The target was LolA from Armatimonadota, a carrier protein for outer membrane lipoproteins, of which the sequence below may represent one domain. Its modelled binding site spanned β-strands and adjoining loops, mixing hydrophobic patches with polar and charged residues.

Target sequence: MNALSLTLLIALSPQADSKAFAEEVVAKMNATLSKANALQGRAEVVSYGETEAFDFKFLKPNLARFQSKHLGVYQDGKSSYTMMLADKRYSVAPAPAAGLPAGASFNLGAMVGLEALVFPNDAKLTPTSAREERFAGKDCYAVQLKSEGNAQAKITLFVDRKNWLPAGWNYVLLDFSAKGQYKSLVLDPKLTPDQFSWRPPQGATRVGGE

Starting minibinder, 74 residues: SEKIEKLKKEIEEFLKKTGMDPSPLGIFEAYLFYRYIKDTAKKRGLKVKEAYFVVTLKEDGKNKAELFVTIEEE

All structures were predicted, and changes in binding were computed from them rather than measured. Each round made substitutions in the reference, the best binder so far, and was compared with it.

Round 1 introduced Leu32→Pro in the binder's second helix, where leucine lay against LolA Phe176 and Ala178. Computed binding fell sharply, and the reference was kept. The variant could not be placed reliably on the target, probably because proline, lacking a backbone amide hydrogen, disrupted the helix.

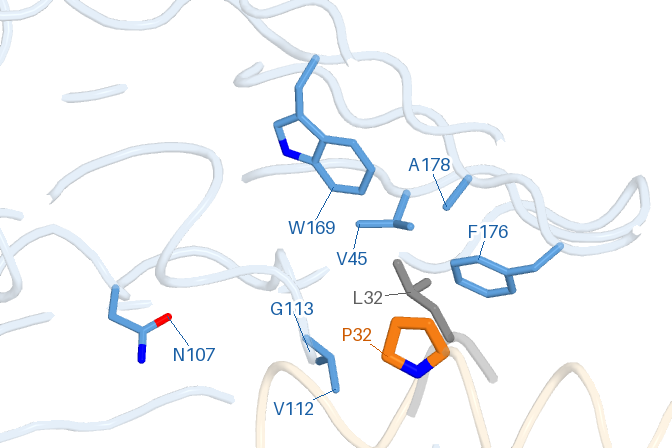
Leu32→Pro near LolA Phe176 and Ala178, with the old side chain gray, the new one orange and target residues blue. The close-ups each come from a single predicted structure, whose polar contacts are dashed; the description keeps to bonds found in a majority of the models.

Round 2 tested Thr40→Lys in the same helix, where threonine had no consistent target partner. The substitution was predicted to strengthen binding and was carried forward. Lys40 formed a salt bridge with LolA Asp175, which also gained a hydrogen bond from binder Tyr36. These interactions apparently outweighed the approach of the binder's negatively charged Glu10 to the same aspartate.

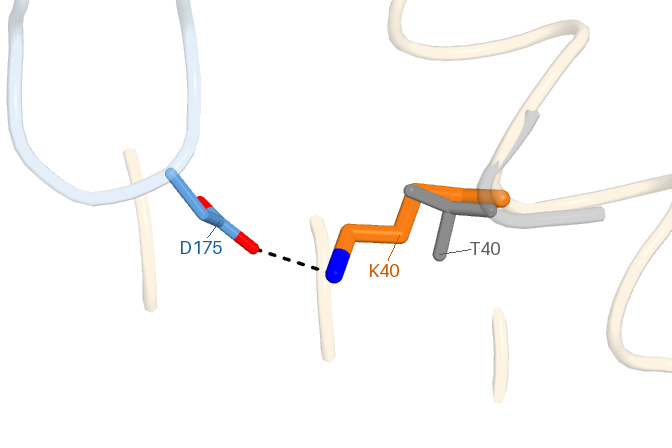
Thr40→Lys beside LolA Asp175.

In round 3, Met20→Leu altered a loop residue touching LolA Asn150 and Leu173. Computed binding hardly moved, and methionine stayed. Leucine met LolA Leu173 and Phe176, seemingly an even exchange of contacts.

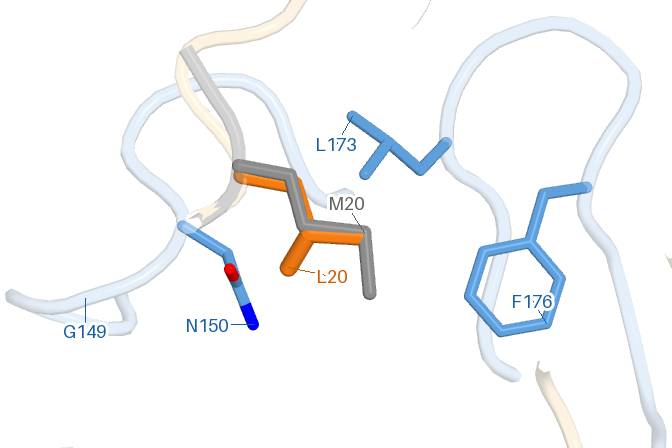
Met20→Leu with LolA Asn150, Leu173 and Phe176.

Round 4 combined Met20→Phe/Tyr31→Met, replacing that methionine and a second-helix tyrosine that hydrogen-bonded to LolA Glu52 amid Phe54, His70, Leu71 and Met84. The pair was predicted to destabilize the complex greatly and was discarded. Phe20 reached LolA Leu173 and Phe176, while Met31 retained only Leu71. Losing the tyrosine's ring and hydroxyl was a plausible cause, although neither substitution was tested alone.

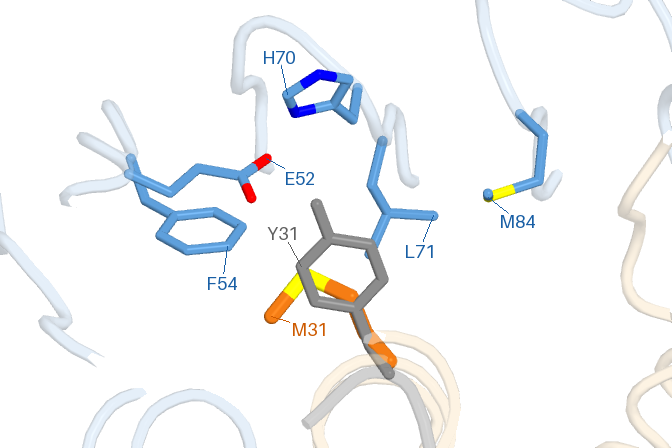
Tyr31→Met with LolA Glu52, Phe54 and Leu71.

Round 5 made Arg35→Tyr in the second helix. Arginine had formed a salt bridge with LolA Glu52 and hydrogen bonds to the target's Ser47 and Glu50 backbone. Computed binding went down, so arginine remained. Tyrosine offered only a hydrogen bond to Glu52, suggesting that a neutral ring could not replace the charged network.

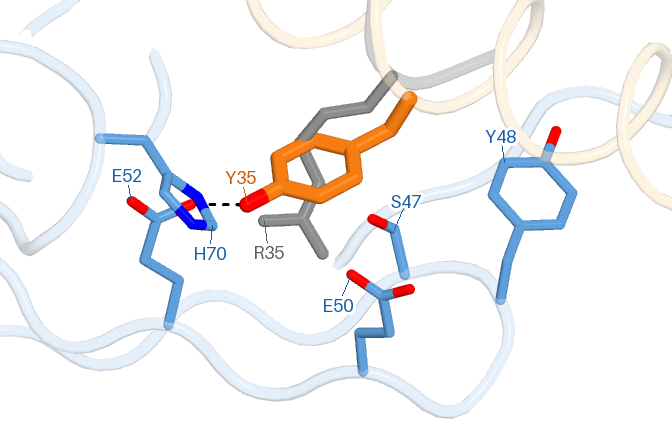
Arg35→Tyr with LolA Ser47, Glu50 and Glu52.

Round 6 paired Phe14→Asn/Ile27→Phe. First-helix Phe14 had rested on LolA Leu173, Leu174 and Phe176, and second-helix Ile27 on Leu71 and Thr82, with a backbone hydrogen bond to Glu115. By the model, the variant was far less likely to bind, and it was dropped. Phe27 added contacts with LolA Val73 and Phe119, but Asn14 only grazed the target, and binder Phe28 lost LolA Phe54 and Phe66. The lost hydrophobic packing may have outweighed the gains.

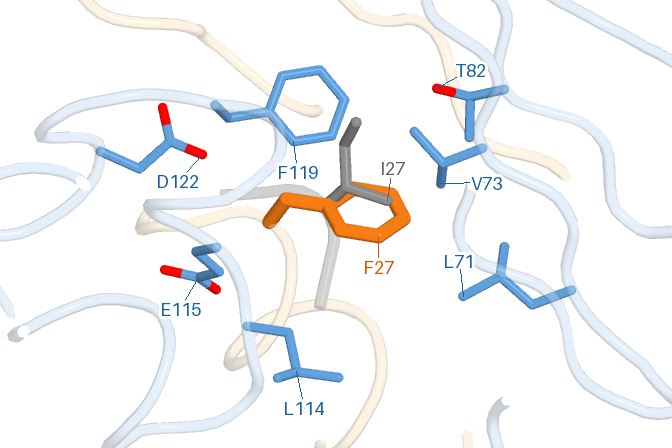
Ile27→Phe with LolA Leu71, Val73 and Phe119.

In round 7, Leu57→Val shortened a first-strand residue lying against LolA Pro94 and Pro96. Predicted binding was essentially unchanged, and the reference stood. Valine kept only Pro94, implying that reaching Pro96 from here mattered little.

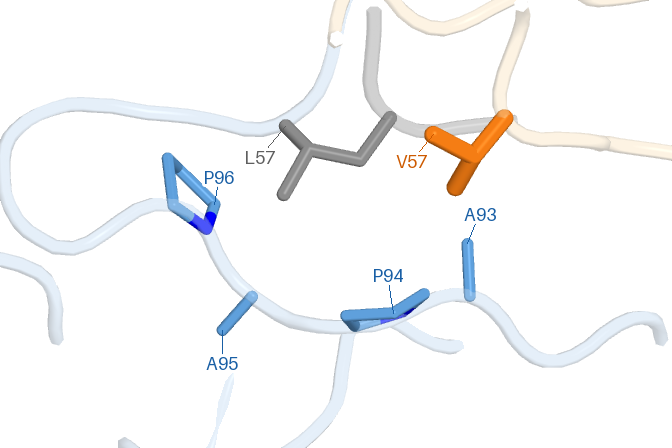
Leu57→Val beside LolA Pro94 and Pro96.

Round 8 introduced Lys64→Arg in the second strand, where lysine made no lasting target contact. Computed binding went up, and the variant became the reference. Arginine only brushed LolA Asp122, but neighboring binder Asn63 gained a hydrogen bond to LolA Ser80 and contact with Pro96, while binder Met20 and Ile27 lost some packing. The benefit may therefore have been indirect.

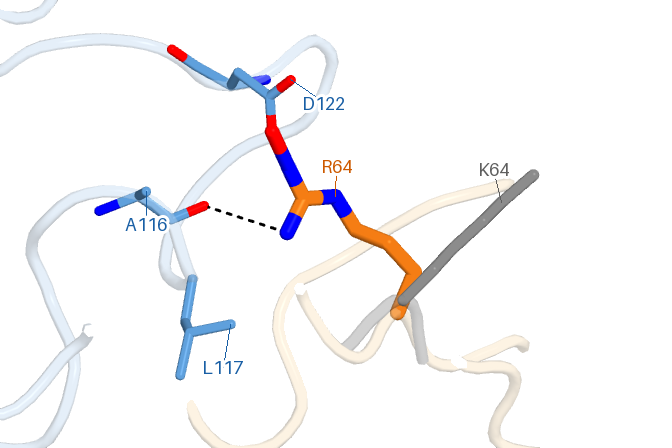
Lys64→Arg near LolA Asp122.

Round 9 tested Phe14→Gly, removing the ring that covered LolA Leu173, Leu174 and Phe176. This was predicted to weaken binding and was not kept. Glycine made no persistent contact, although binder Thr18 gained a backbone hydrogen bond to LolA Asn150. Uncovering the hydrophobic patch was the likely cost, perhaps compounded by a more flexible helix.

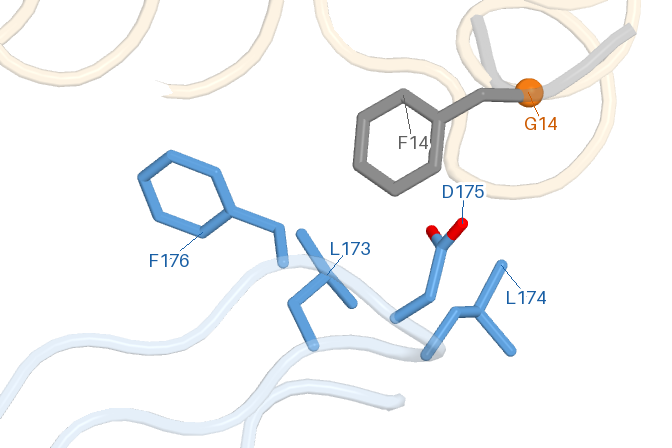
Phe14→Gly with LolA Leu173, Leu174 and Phe176.

Round 10 placed a larger ring over the same patch with Phe14→Trp. Computed binding stayed about level, and phenylalanine was retained. Tryptophan touched LolA Leu173 and Phe176 and hydrogen-bonded to Asp175, suggesting that either aromatic residue could serve.

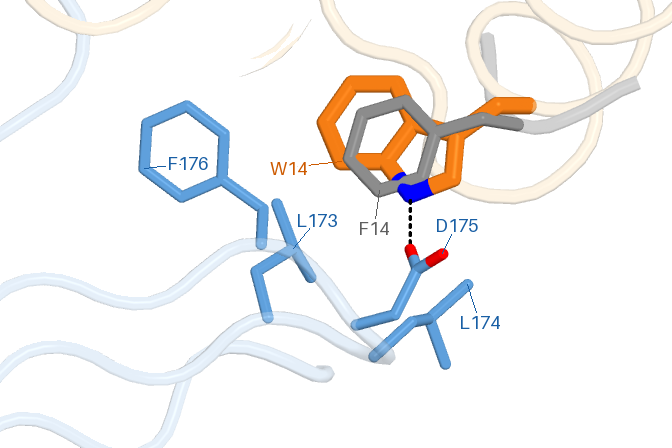
Phe14→Trp with LolA Leu173, Asp175 and Phe176.

In round 11, Met20→Thr replaced a methionine that by then only skimmed LolA Asn150. By the model, the variant was about as likely to bind, so the reference held. Threonine made the same marginal contact, consistent with a tolerant loop position.

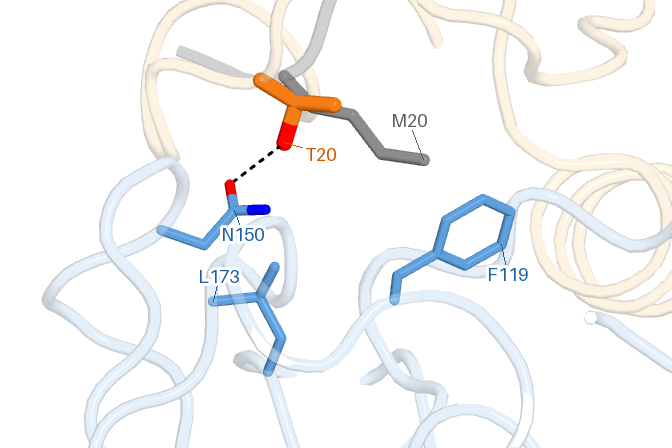
Met20→Thr near LolA Asn150.

Round 12 made Ala51→Ile/Val55→Trp in the first strand. The original residues had formed backbone hydrogen bonds with LolA Asp87 and Ser91, respectively, and valine also touched Thr82. Computed binding dropped steeply, and both substitutions were discarded. Ile51 met LolA Met84 but lost the Asp87 bond, while Trp55 extended to Val92, Ala93 and Pro101. Binder Tyr34 and Leu57 lost contacts, so the combined bulk may have shifted the binder on the target.

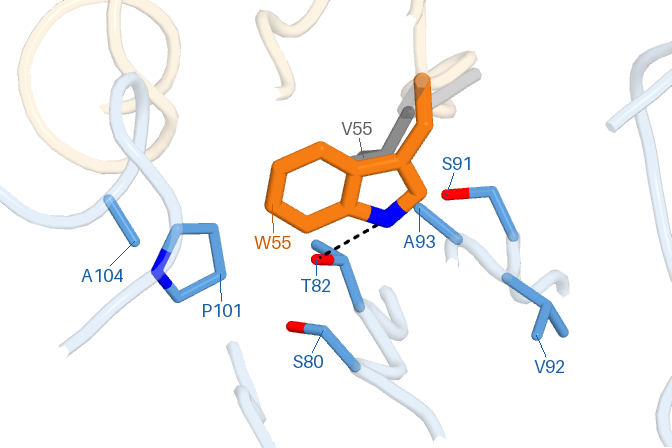
Val55→Trp with LolA Thr82, Ser91 and Pro101.

Round 13 combined Phe14→Ser/Leu32→Lys, at two positions that shared LolA Phe176 and between them touched Leu173, Leu174 and Ala178. The pair was predicted to destabilize the complex and was set aside. Ser14 scarcely reached LolA Asp175 and Phe176, and Lys32 only grazed Tyr171. Polar side chains probably suited this nonpolar surface poorly, though their separate effects were unresolved.

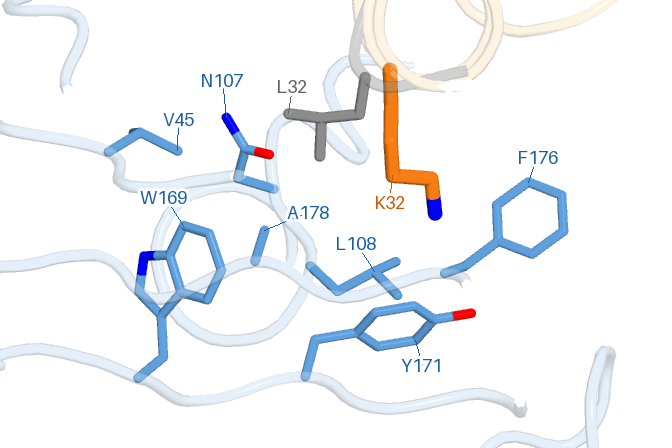
Leu32→Lys with LolA Tyr171, Phe176 and Ala178.

Round 14 tested Lys17→Thr/Lys62→Met. First-helix Lys17 had touched LolA Leu174 and made a backbone hydrogen bond to Gln152, while second-strand Lys62 formed a salt bridge with Asp122. Predicted binding changed little, and both lysines stayed. Thr17 preserved its predecessor's contacts and Met62 lay against LolA Glu115, suggesting that the salt bridge was dispensable.

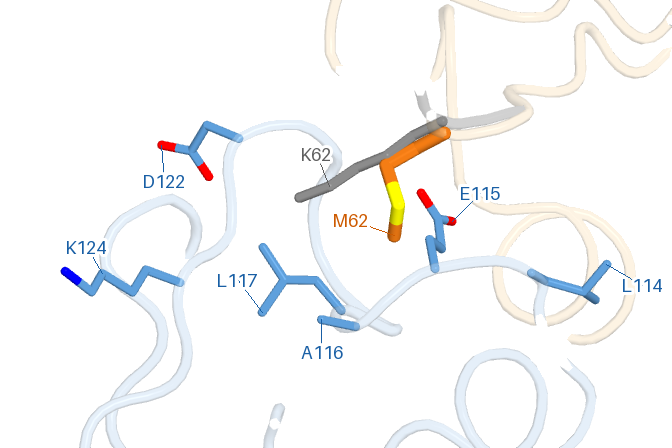
Lys62→Met with LolA Glu115 and Asp122.

Round 15 introduced Pro24→Asn/Asn63→Leu. The loop proline had no regular target partner, whereas Asn63 hydrogen-bonded to LolA Ser80 and touched Pro96. The pair was predicted to stabilize the complex and entered the reference. Asn24 likewise found no regular partner, and Leu63 nestled against Ser80 and Pro96. Nonpolar packing could explain the gain, but an effect of the altered loop was not excluded.

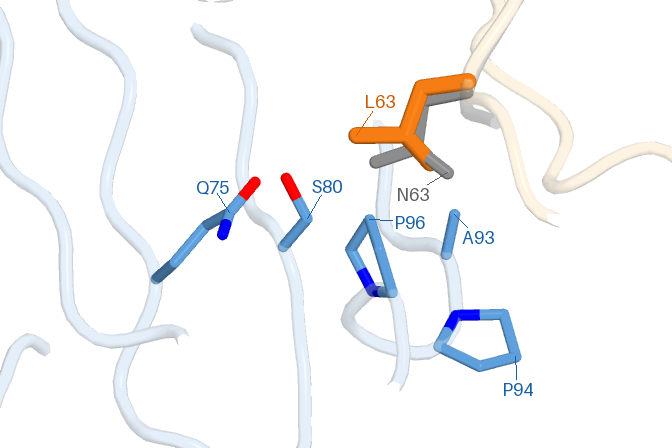
Asn63→Leu beside LolA Ser80 and Pro96.

Round 16 paired Glu50→Gln/Lys62→Tyr. The binder's first-strand Glu50 had formed a salt bridge with LolA Arg89 close to the like-charged Asp87, and Lys62 no longer held a consistent contact. Computed binding was similar, leaving the reference in place. Gln50 rested on Arg89 and Tyr62 on LolA Pro101. Neutralizing the glutamate may have removed attraction and repulsion together.

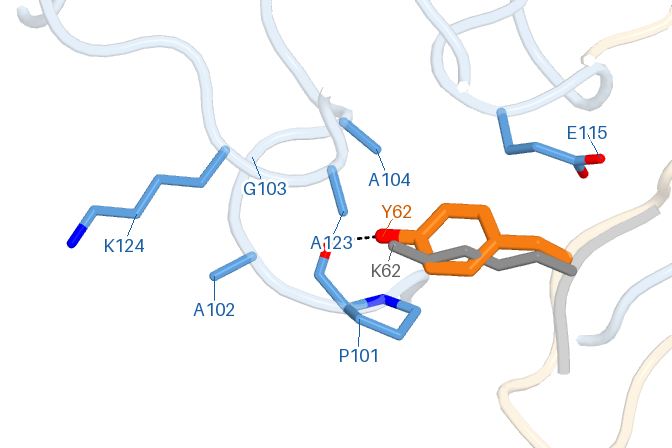
Lys62→Tyr near LolA Pro101.

In round 17, Leu63→Ala trimmed the side chain lying against LolA Ser80 and Pro96. By the model, the variant was less likely to bind, and leucine was kept. Alanine lost both contacts and made a backbone hydrogen bond to LolA Asn121, which supported a role for leucine's bulk at this position.

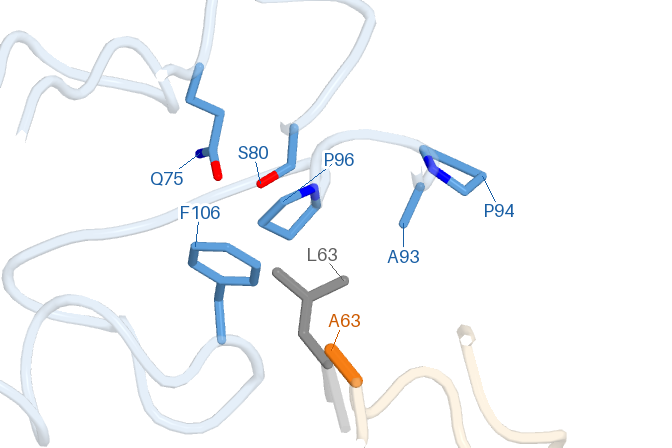
Leu63→Ala with LolA Ser80 and Pro96.

Round 18 made Tyr34→Leu in the second helix, where tyrosine leaned on LolA Met84. Predicted binding remained much the same, as judged against the reference, which was retained. Leucine also touched Met84, suggesting that this contact needed neither ring nor hydroxyl.

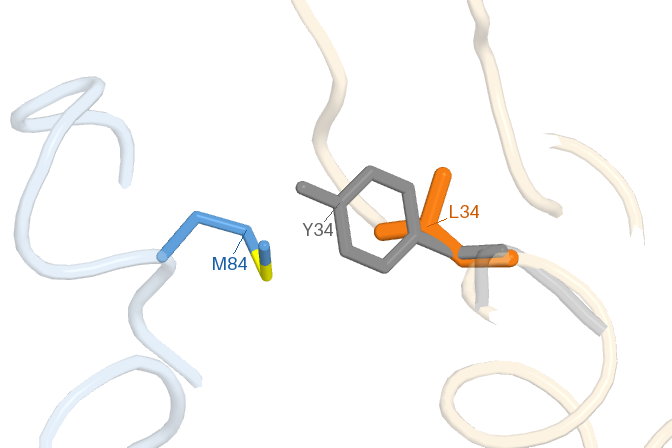
Tyr34→Leu beside LolA Met84.

The best design overall was that of round 15, carrying Pro24→Asn/Thr40→Lys/Asn63→Leu/Lys64→Arg. Its interface was confidently predicted, and by the model it was far more likely to bind than the starting design.

Final sequence: SEKIEKLKKEIEEFLKKTGMDPSNLGIFEAYLFYRYIKDKAKKRGLKVKEAYFVVTLKEDGKLRAELFVTIEEE

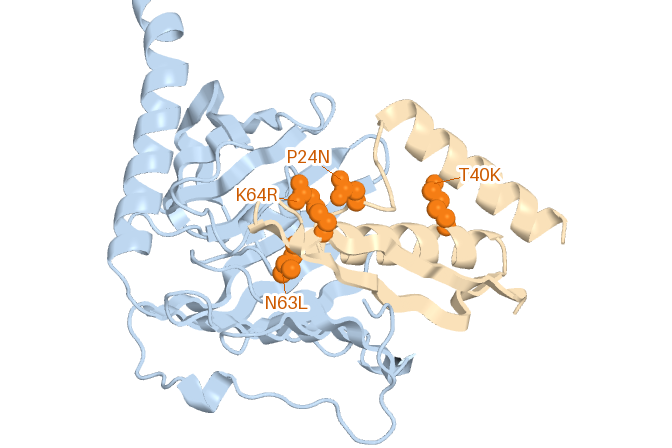
The final complex, with LolA pale blue, the binder pale orange and side chains differing from the start as orange spheres.

Overall, the predictions favored covering the hydrophobic LolA surface around Leu173, Phe176 and Ala178 with an aromatic residue at binder position 14 and leucine at 32. Binder Phe28 and Tyr31 supplied further modelled packing around LolA Phe54. Positive charge was favored at 35, facing LolA Glu52, and at 40, facing Asp175. In the second strand, leucine was preferred to alanine at 63, and arginine to lysine at 64. Binder positions 17, 20, 34, 50, 57 and 62 tolerated some variation without predicted gain. The predictions disfavored proline at 32, glycine at 14 and tyrosine at 35. On the evidence of paired substitutions only, they also argued against polar residues at 14 and 32, loss of Tyr31, and added bulk at 51 and 55, where the binder's first strand hydrogen-bonded to the target.